The target is a MoaD/ThiS family protein from Actinomycetota.

Target sequence: MIVKLRNPSRDVEVEGPALVSVVLEKLEINRESVLVIRNGEIIPNDTRLEDDDVIEIRPVISGGAFGPDPREASPHVGSEVPEP

Starting nanobody (VHH) sequence: QVQLQESGGGLVQPGSSLRLSCAASGFTFDEYSMHWVRQAPGKGPEWVSIINRSGTATNYATSVKGRFSISRDNPSKTLYLQMNSLRPEDSAVYYCARRNRGIVYDIEDVGSFAYRGQGTQVTVSS

The predicted pose of the binder on its target:
Amino acid sequence: MIVKLRNPSRDVEVEGPALVSVVLEKLEINRESVLVIRNGEIIPNDTRLEDDDVIEIRPVISGGAFGPDPREASPHVGSEVPEP
Amino acid sequence: QVQLQESGGGLVQPGSSLRLSCAASGFTFDEYSMHWVRQAPGKGPEWVSIINRSGTATNYATSVKGRFSISRDNPSKTLYLQMNSLRPEDSAVYYCARRNRGIVYDIEDVGSFAYRGQGTQVTVSS
Repeated sequence: MIVKLRNPSRDVEVEGPALVSVVLEKLEINRESVLVIRNGEIIPNDTRLEDDDVIEIRPVISGGAFGPDPREASPHVGSEVPEP
Repeated sequence: QVQLQESGGGLVQPGSSLRLSCAASGFTFDEYSMHWVRQAPGKGPEWVSIINRSGTATNYATSVKGRFSISRDNPSKTLYLQMNSLRPEDSAVYYCARRNRGIVYDIEDVGSFAYRGQGTQVTVSS
């Protein structure tokens, strides 16, 4: 599935199917610090995502509270090449 | 053995269209997201587009969005890139590429591709 991130704006690929909560864990994102959006709708953390889903993760910003830390939202940027 | 073979490149004028093809073999094609990557002379590689396993979700680099369209035909194990409104800055060698499964990837990280083909040259010249 394609996951659109903000701050910085970037896209990541995450293997589905998966729960929203599992996707957030794989991305090292605090589930309480973000909203997850699919097709323009906020979806709860127990939603099951399919591999063909496209989601956006936005930080929750409330007055007087600190927003999420985008550095902890960064996925591992890596290349693993198994020999065929 | 994983093999990817690009074709359909050529020399065209600005504003022209081309369709690239990528023939895949040696793996279960419909279990992998597929990508296009390009490399212009004297520049680093640039990610162009992704299509998911079923062909239902796509994304594009900002530089090509609205002009390029990625598609796939899983029965024939073929990936496509339709390139419209070609510009001189689109001139590059175009590669189809695949990553390994089970890892979270930044989509634009061209260093994480496990496999790519030999490439097909696209030249847009006035």

All structures and binding effects described here are computed predictions rather than measurements.

The first variant changes Y to V at position 105, in the binder's CDR3 (numbering is sequential along each chain). Predicted affinity stays about level with the starting design, which remains the current lead. Binder Y105 hydrogen-bonds to target E13 backbone to backbone, and valine keeps that bond, while binder V104 picks up a contact with target K26. Main-chain pairing with a target strand needs no particular side chain, which may explain why the ring is dispensable.

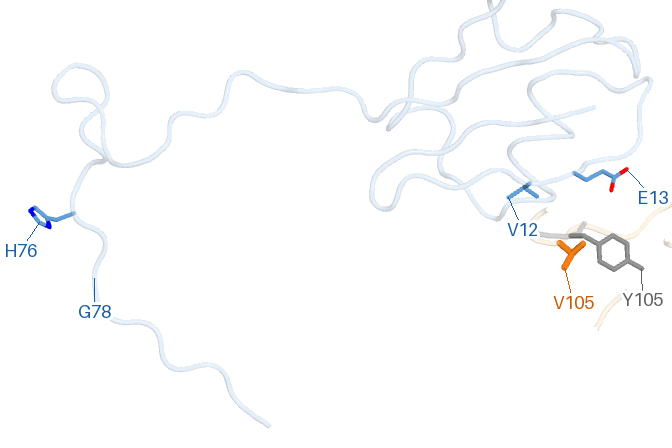
Y to V at binder position 105, with the old side chain in gray, the new one in orange and target V12, E13, H76 and G78 in blue. Throughout, dashed lines are the polar contacts of just the one model drawn; a bond that most other predictions lack is treated as absent in the text.

The next variant combines R to G at position 101 with Y to A at position 105, both in CDR3. It is expected to bind about as well as the current lead and is not adopted. Alanine preserves the backbone bond to target E13. Glycine gives up the salt bridge and packing that binder R101 has with target E15, so those contacts appear expendable in this combination.

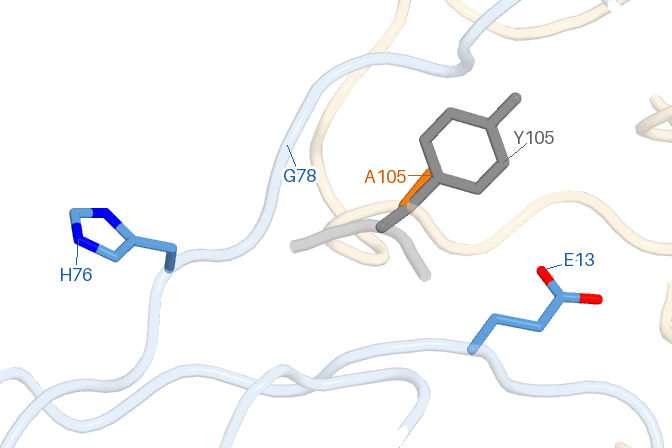
Y to A at binder position 105, with target E13, H76 and G78.

Pairing S to E at position 33, in CDR1, with G to Q at position 111, in CDR3, gives a predicted loss. In the current lead, binder S33 hydrogen-bonds to target E13, and binder G111 has no lasting contact. The variant cannot be placed reliably on the target. Repulsion between the new glutamate and target E13 is a plausible cause, but the effects of the two mutations cannot be separated.

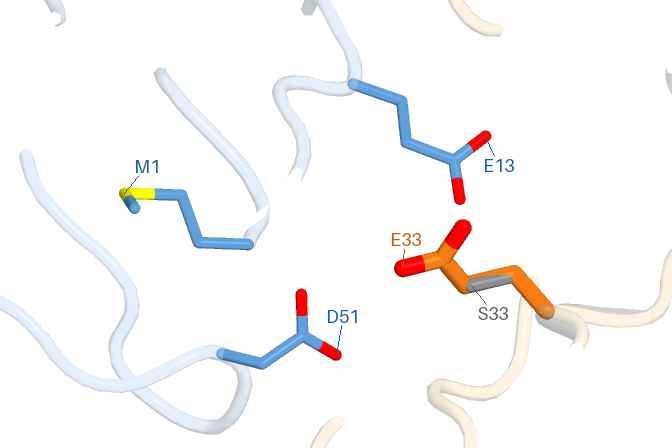
S to E at binder position 33, overlaid on the earlier design's pose, with target M1, E13 and D51.

With N to D at position 100 and R to G at position 101, both in CDR3, predicted affinity falls. Binder N100 has no consistent target partner, whereas binder R101 pairs with target E15. There is no dependable model of the new contacts. Together the mutations remove a positive charge and add a negative one, which may suit this acidic part of the target poorly.

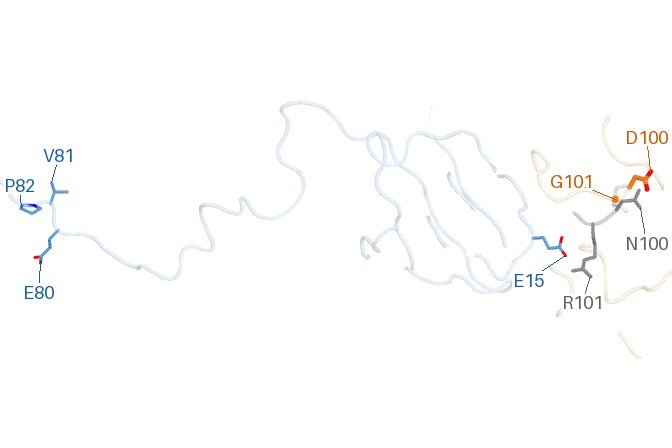
N to D at binder position 100 and R to G at position 101, with target E15, E80, V81 and P82.

Taken alone, N to D at position 100 leaves predicted affinity essentially unchanged, and the current lead stands. Neither residue engages the target steadily. The aspartate is therefore not enough to explain the previous loss. Since glycine at binder position 101 is also tolerated in another pairing, that loss may arise from the combination.

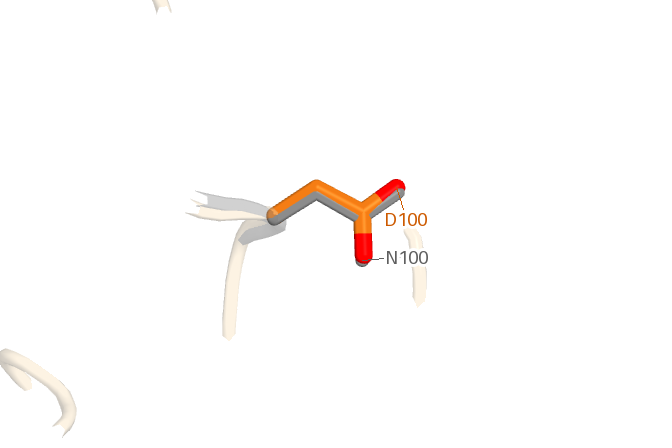
N to D at binder position 100, with the old binder overlaid on the new pose.

Another CDR3 variant carries R to F at position 101 and V to Y at position 104, and the pair is expected to hurt. In the current lead, binder R101 forms a salt bridge with target E15 and binder V104 rests against target V14. The variant's pose is uncertain. Phenylalanine cannot replace the charge, and tyrosine may be too bulky for the valine's place, but neither can be singled out.

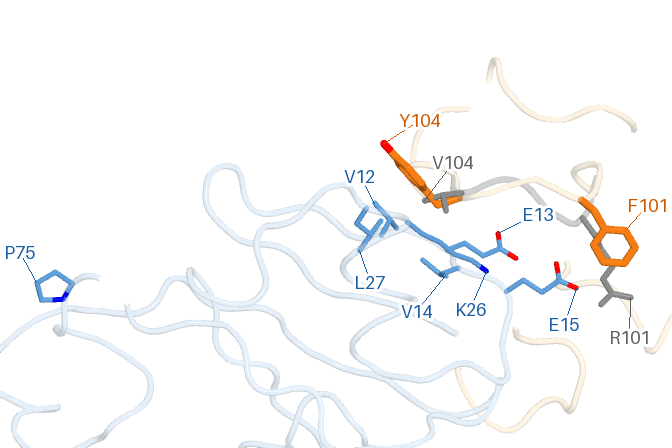
R to F at binder position 101 and V to Y at position 104, with target residues including V14, E15, K26 and L27.

Changing S to Y at position 33, in CDR1, brings a predicted gain, and this variant becomes the current lead. Serine offers only a hydrogen bond to target E13. Tyrosine lies against target M1, E13 and D51, and hydrogen-bonds to the backbones of M1 and D51 as well as to the D51 side chain. Binder V104 also gains contact with target K26. The larger residue probably helps by covering surface that serine cannot reach.

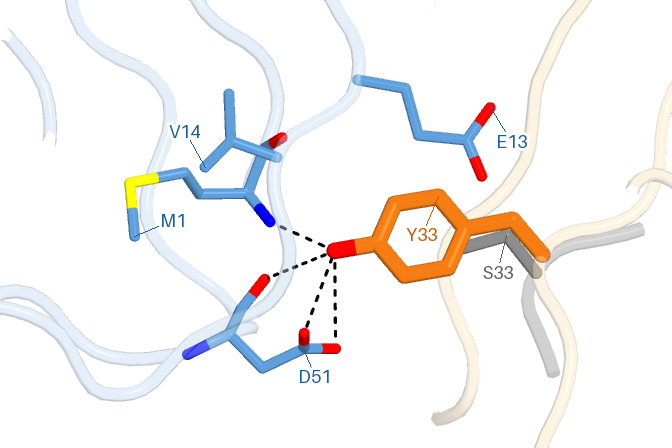
S to Y at binder position 33, with target M1, E13, V14 and D51.

From there, Y to I at position 33 makes little predicted difference, so tyrosine stays. Isoleucine still touches target M1 and E13 but loses the hydrogen bonds. Binder residues 52 to 54 gain hydrogen bonds to target D52, while binder I50 and I107 lose their packing with target E13 and I2, respectively. These shifts may offset one another, and they suggest that the tyrosine hydroxyl is not essential.

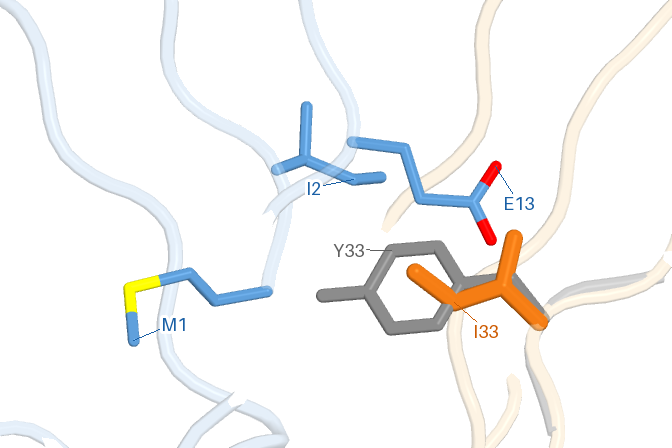
Y to I at binder position 33, with the old binder overlaid on the new pose beside target M1, I2 and E13.

In CDR2, R to P at position 53 produces a large predicted loss. Binder R53 lies against target D51, forms a salt bridge with it and hydrogen-bonds to the backbone of target G16, linking two target loops. No trustworthy pose emerges for the variant. Proline has neither the charge nor the hydrogen-bond donors for that role, and it may also distort the CDR.

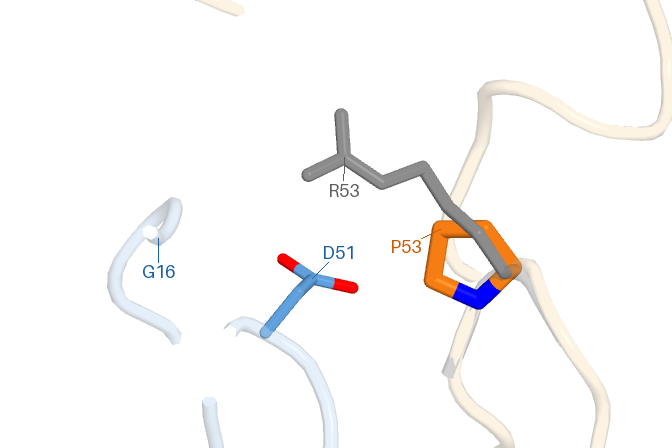
R to P at binder position 53, overlaid on the earlier design's pose, with target G16 and D51.

When the mutation is G to S at position 102, in CDR3, predicted affinity drops and the current lead keeps its glycine. Binder G102 hydrogen-bonds to target E15 through its backbone. Serine could in principle do the same, and without a reliable pose for the variant, the contacts do not explain the loss.

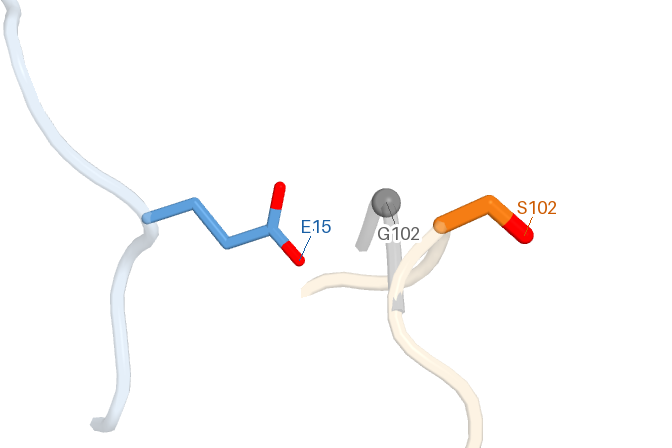
G to S at binder position 102, overlaid on the earlier design's pose, with target E15.

Back in CDR1, Y to H at position 33 is predicted to be roughly neutral and is not carried forward. Histidine loses target M1 but both touches and hydrogen-bonds to target E13 and D51. With tyrosine, isoleucine and histidine performing alike, the shared advantage over serine seems to be enough bulk to pack around target E13.

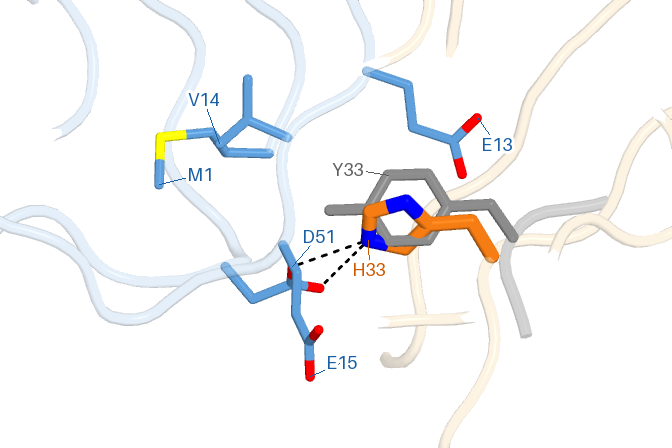
Y to H at binder position 33, with target M1, E13, V14, E15 and D51.

A variant with I to L at position 107, in CDR3, about matches the current lead in predicted affinity, and isoleucine is retained. Leucine keeps the main-chain bond to target D11 and still lies along target D11, V12 and E13, losing only the contact with target I2. Either hydrophobic shape appears adequate against this strand.

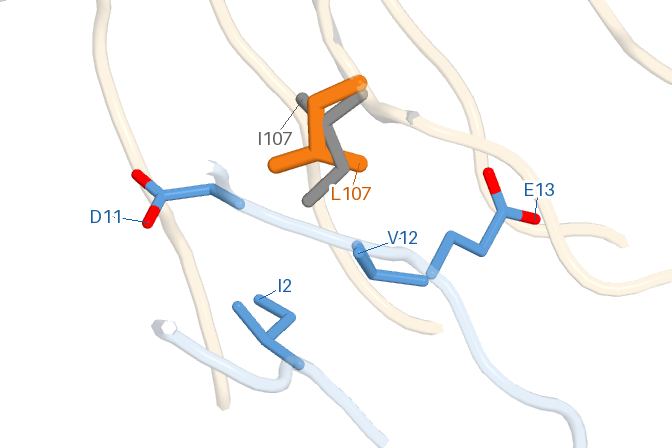
I to L at binder position 107, with target I2, D11, V12 and E13.

Swapping T to V at position 58, in CDR2, is expected neither to help nor to hurt, and the current lead is unchanged. Both residues merely graze target I2. They are similar in shape, and the hydroxyl that distinguishes threonine has no evident job at the interface.

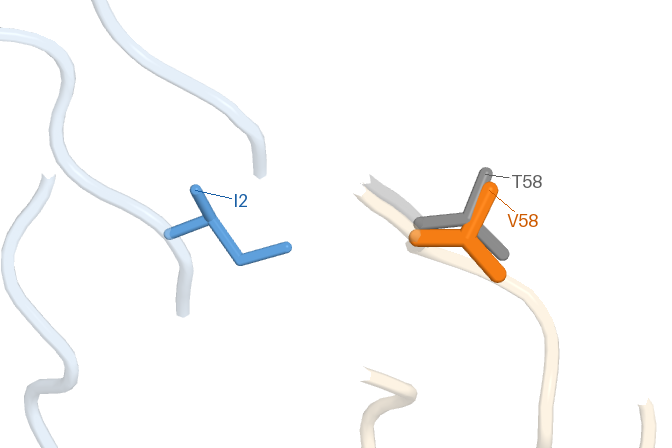
T to V at binder position 58, with target I2.

With R to N at position 53, predicted affinity falls sharply. The variant has no well-defined pose. Asparagine can donate hydrogen bonds and lacks proline's backbone restrictions, yet it too fares badly. The likelier explanation for both results is the loss of arginine's positive charge and reach, which let it engage target D51 and G16 together.

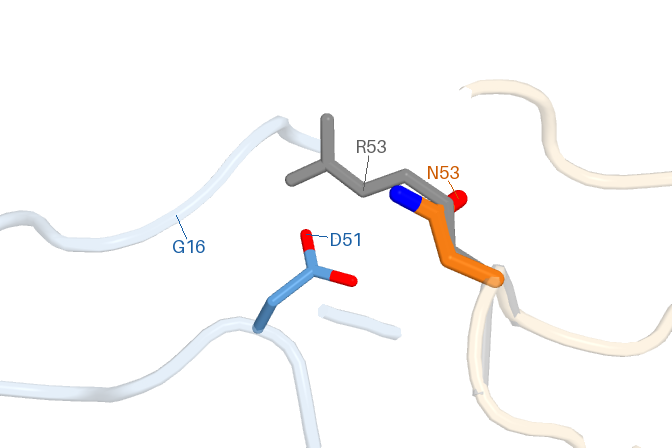
R to N at binder position 53, overlaid on the earlier design's pose, with target G16 and D51.

The next variant joins N to S at position 52, in CDR2, with D to E at position 106, in CDR3. The predicted gain is large, and both mutations enter the current lead. Binder N52 only brushes target D51 and D52, whereas serine hydrogen-bonds to target D52, and binder A57 now settles against that residue too. At binder position 106, either acid forms a salt bridge with target R10. The visible changes center on CDR2, but the longer glutamate could improve the bridge's geometry, so the credit belongs to the pair.

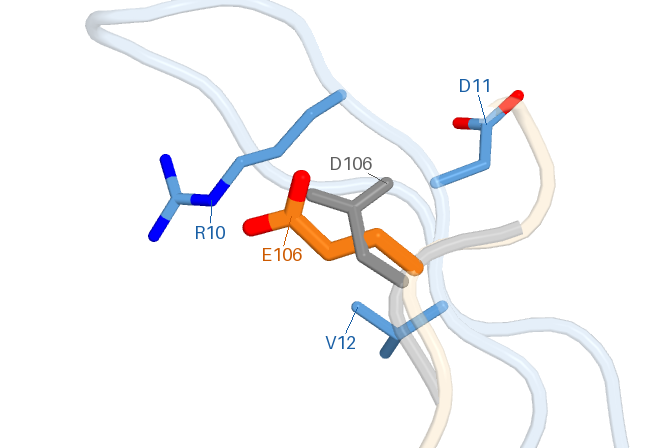
D to E at binder position 106, with target R10, D11 and V12.

Mutating R to Y at position 99, in CDR3, is expected to hurt severely. Binder R99 forms a salt bridge with target E13, which tyrosine scarcely contacts. Other contacts go too: binder I50 leaves target E13, binder G102 loses its bond to target E15, and binder I107 parts from target I2. This suggests that the arginine both balances a target charge and holds the surrounding interface in position.

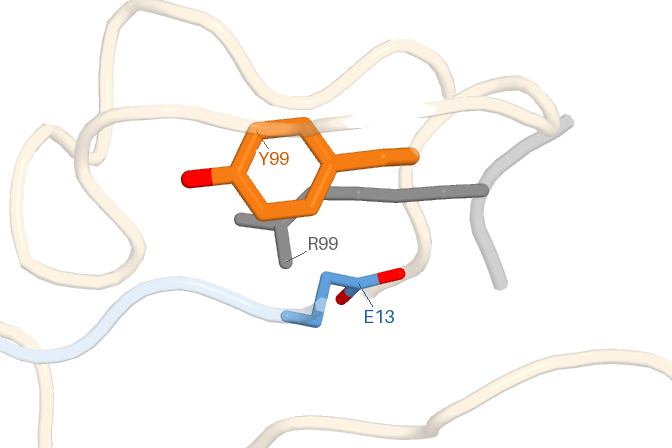
R to Y at binder position 99, with target E13.

On changing G to H at position 102, predicted affinity rises, and the variant takes over as the current lead. Histidine keeps the backbone hydrogen bond to target E15 and also bonds to it through its side chain, while binder R53 gains a salt bridge to the same glutamate. The position evidently does not require glycine. Histidine may reach the carboxylate where serine cannot, although the serine variant comes from an earlier lead.

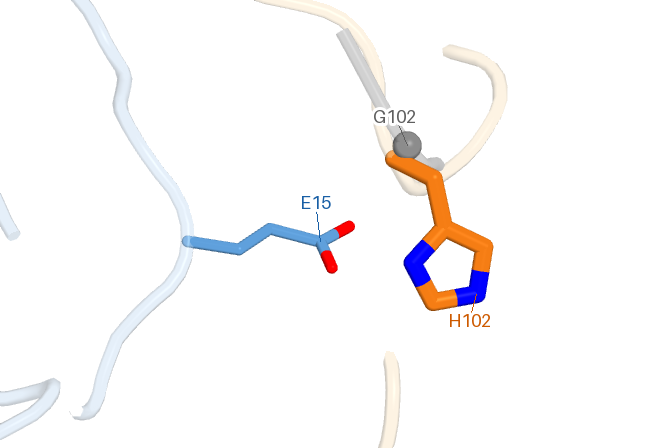
G to H at binder position 102, with the old binder overlaid on the new pose beside target E15.

Farther along CDR3, D to V at position 109 gives a predicted loss and is set aside. Binder D109 makes only glancing contact with target S79, and valine has no stable contact at all. So small a change at the interface does not account for the result.

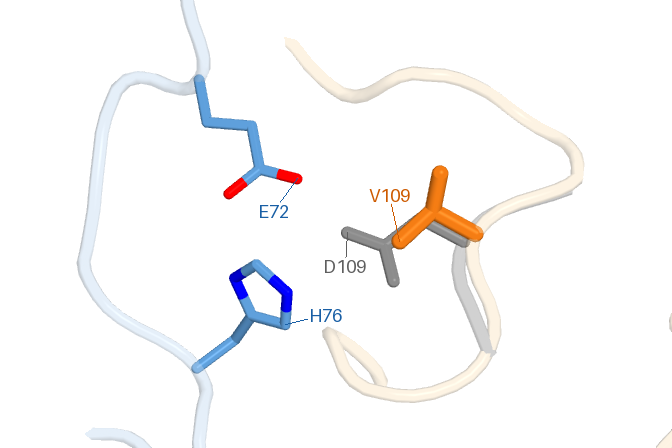
D to V at binder position 109, with the old binder overlaid on the new pose beside target E72 and H76.

In CDR2, S to T at position 52 is expected to help, and it joins the current lead. Threonine preserves the hydrogen bond to target D52, and binder T56 comes to rest against that aspartate as well. The added methyl group may steady the binder loop while leaving the hydroxyl available.

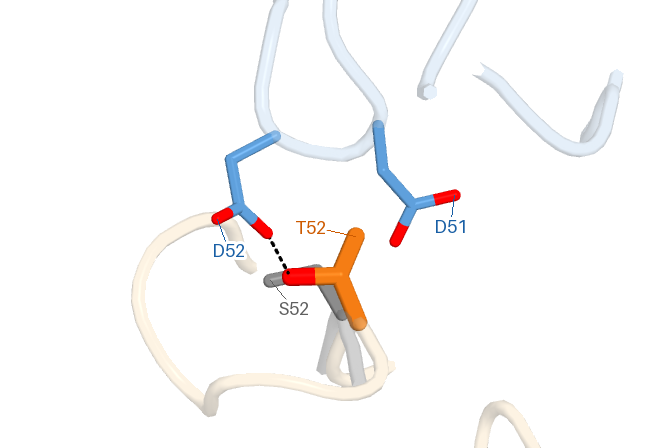
S to T at binder position 52, with target D51 and D52.

This last variant is the best design overall, with a large predicted gain over the start and a confidently modelled interface. Relative to the start, it carries S to Y at position 33, N to T at position 52, G to H at position 102 and D to E at position 106.

Final sequence: QVQLQESGGGLVQPGSSLRLSCAASGFTFDEYYMHWVRQAPGKGPEWVSIITRSGTATNYATSVKGRFSISRDNPSKTLYLQMNSLRPEDSAVYYCARRNRHIVYEIEDVGSFAYRGQGTQVTVSS

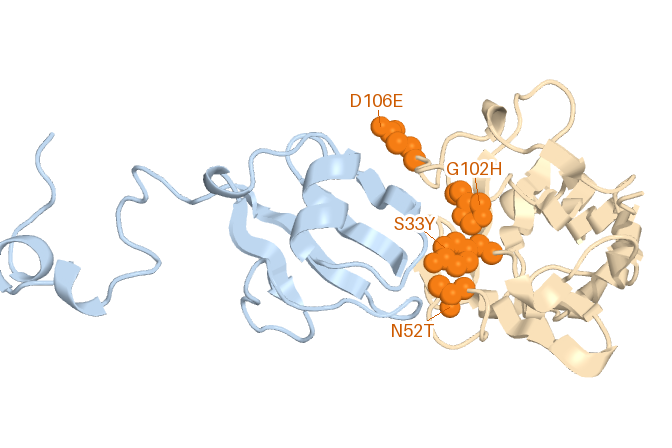
The final complex, with the target in pale blue, the binder in pale orange and the side chains that differ from the start as orange spheres.

The predictions favor a binder that meets the target's acidic E13, E15, D51 and D52 with positive charges and hydrogen-bond donors. The clearest requirements are arginine at binder position 99, facing target E13, and arginine at binder position 53, spanning target E15, G16 and D51. Around them, the preferred binder has a sizeable side chain at position 33 (tyrosine, isoleucine or histidine), a small hydroxyl residue at position 52 for target D52 (threonine ahead of serine), and histidine at position 102 for target E15. An acid at binder position 106 complements target R10, although glutamate's benefit is seen only alongside the mutation at position 52.

Along the target strand from D11 to V14, the models favor backbone pairing through binder positions 105 and 107, with hydrophobic side chains at positions 104 and 107. Binder position 105 tolerates smaller residues, and position 107 accepts leucine. The predictions argue most strongly against replacing binder R53 or R99. They also disfavor serine at binder position 102, valine at position 109, and the binder combinations E33 with Q111, D100 with G101, and F101 with Y104.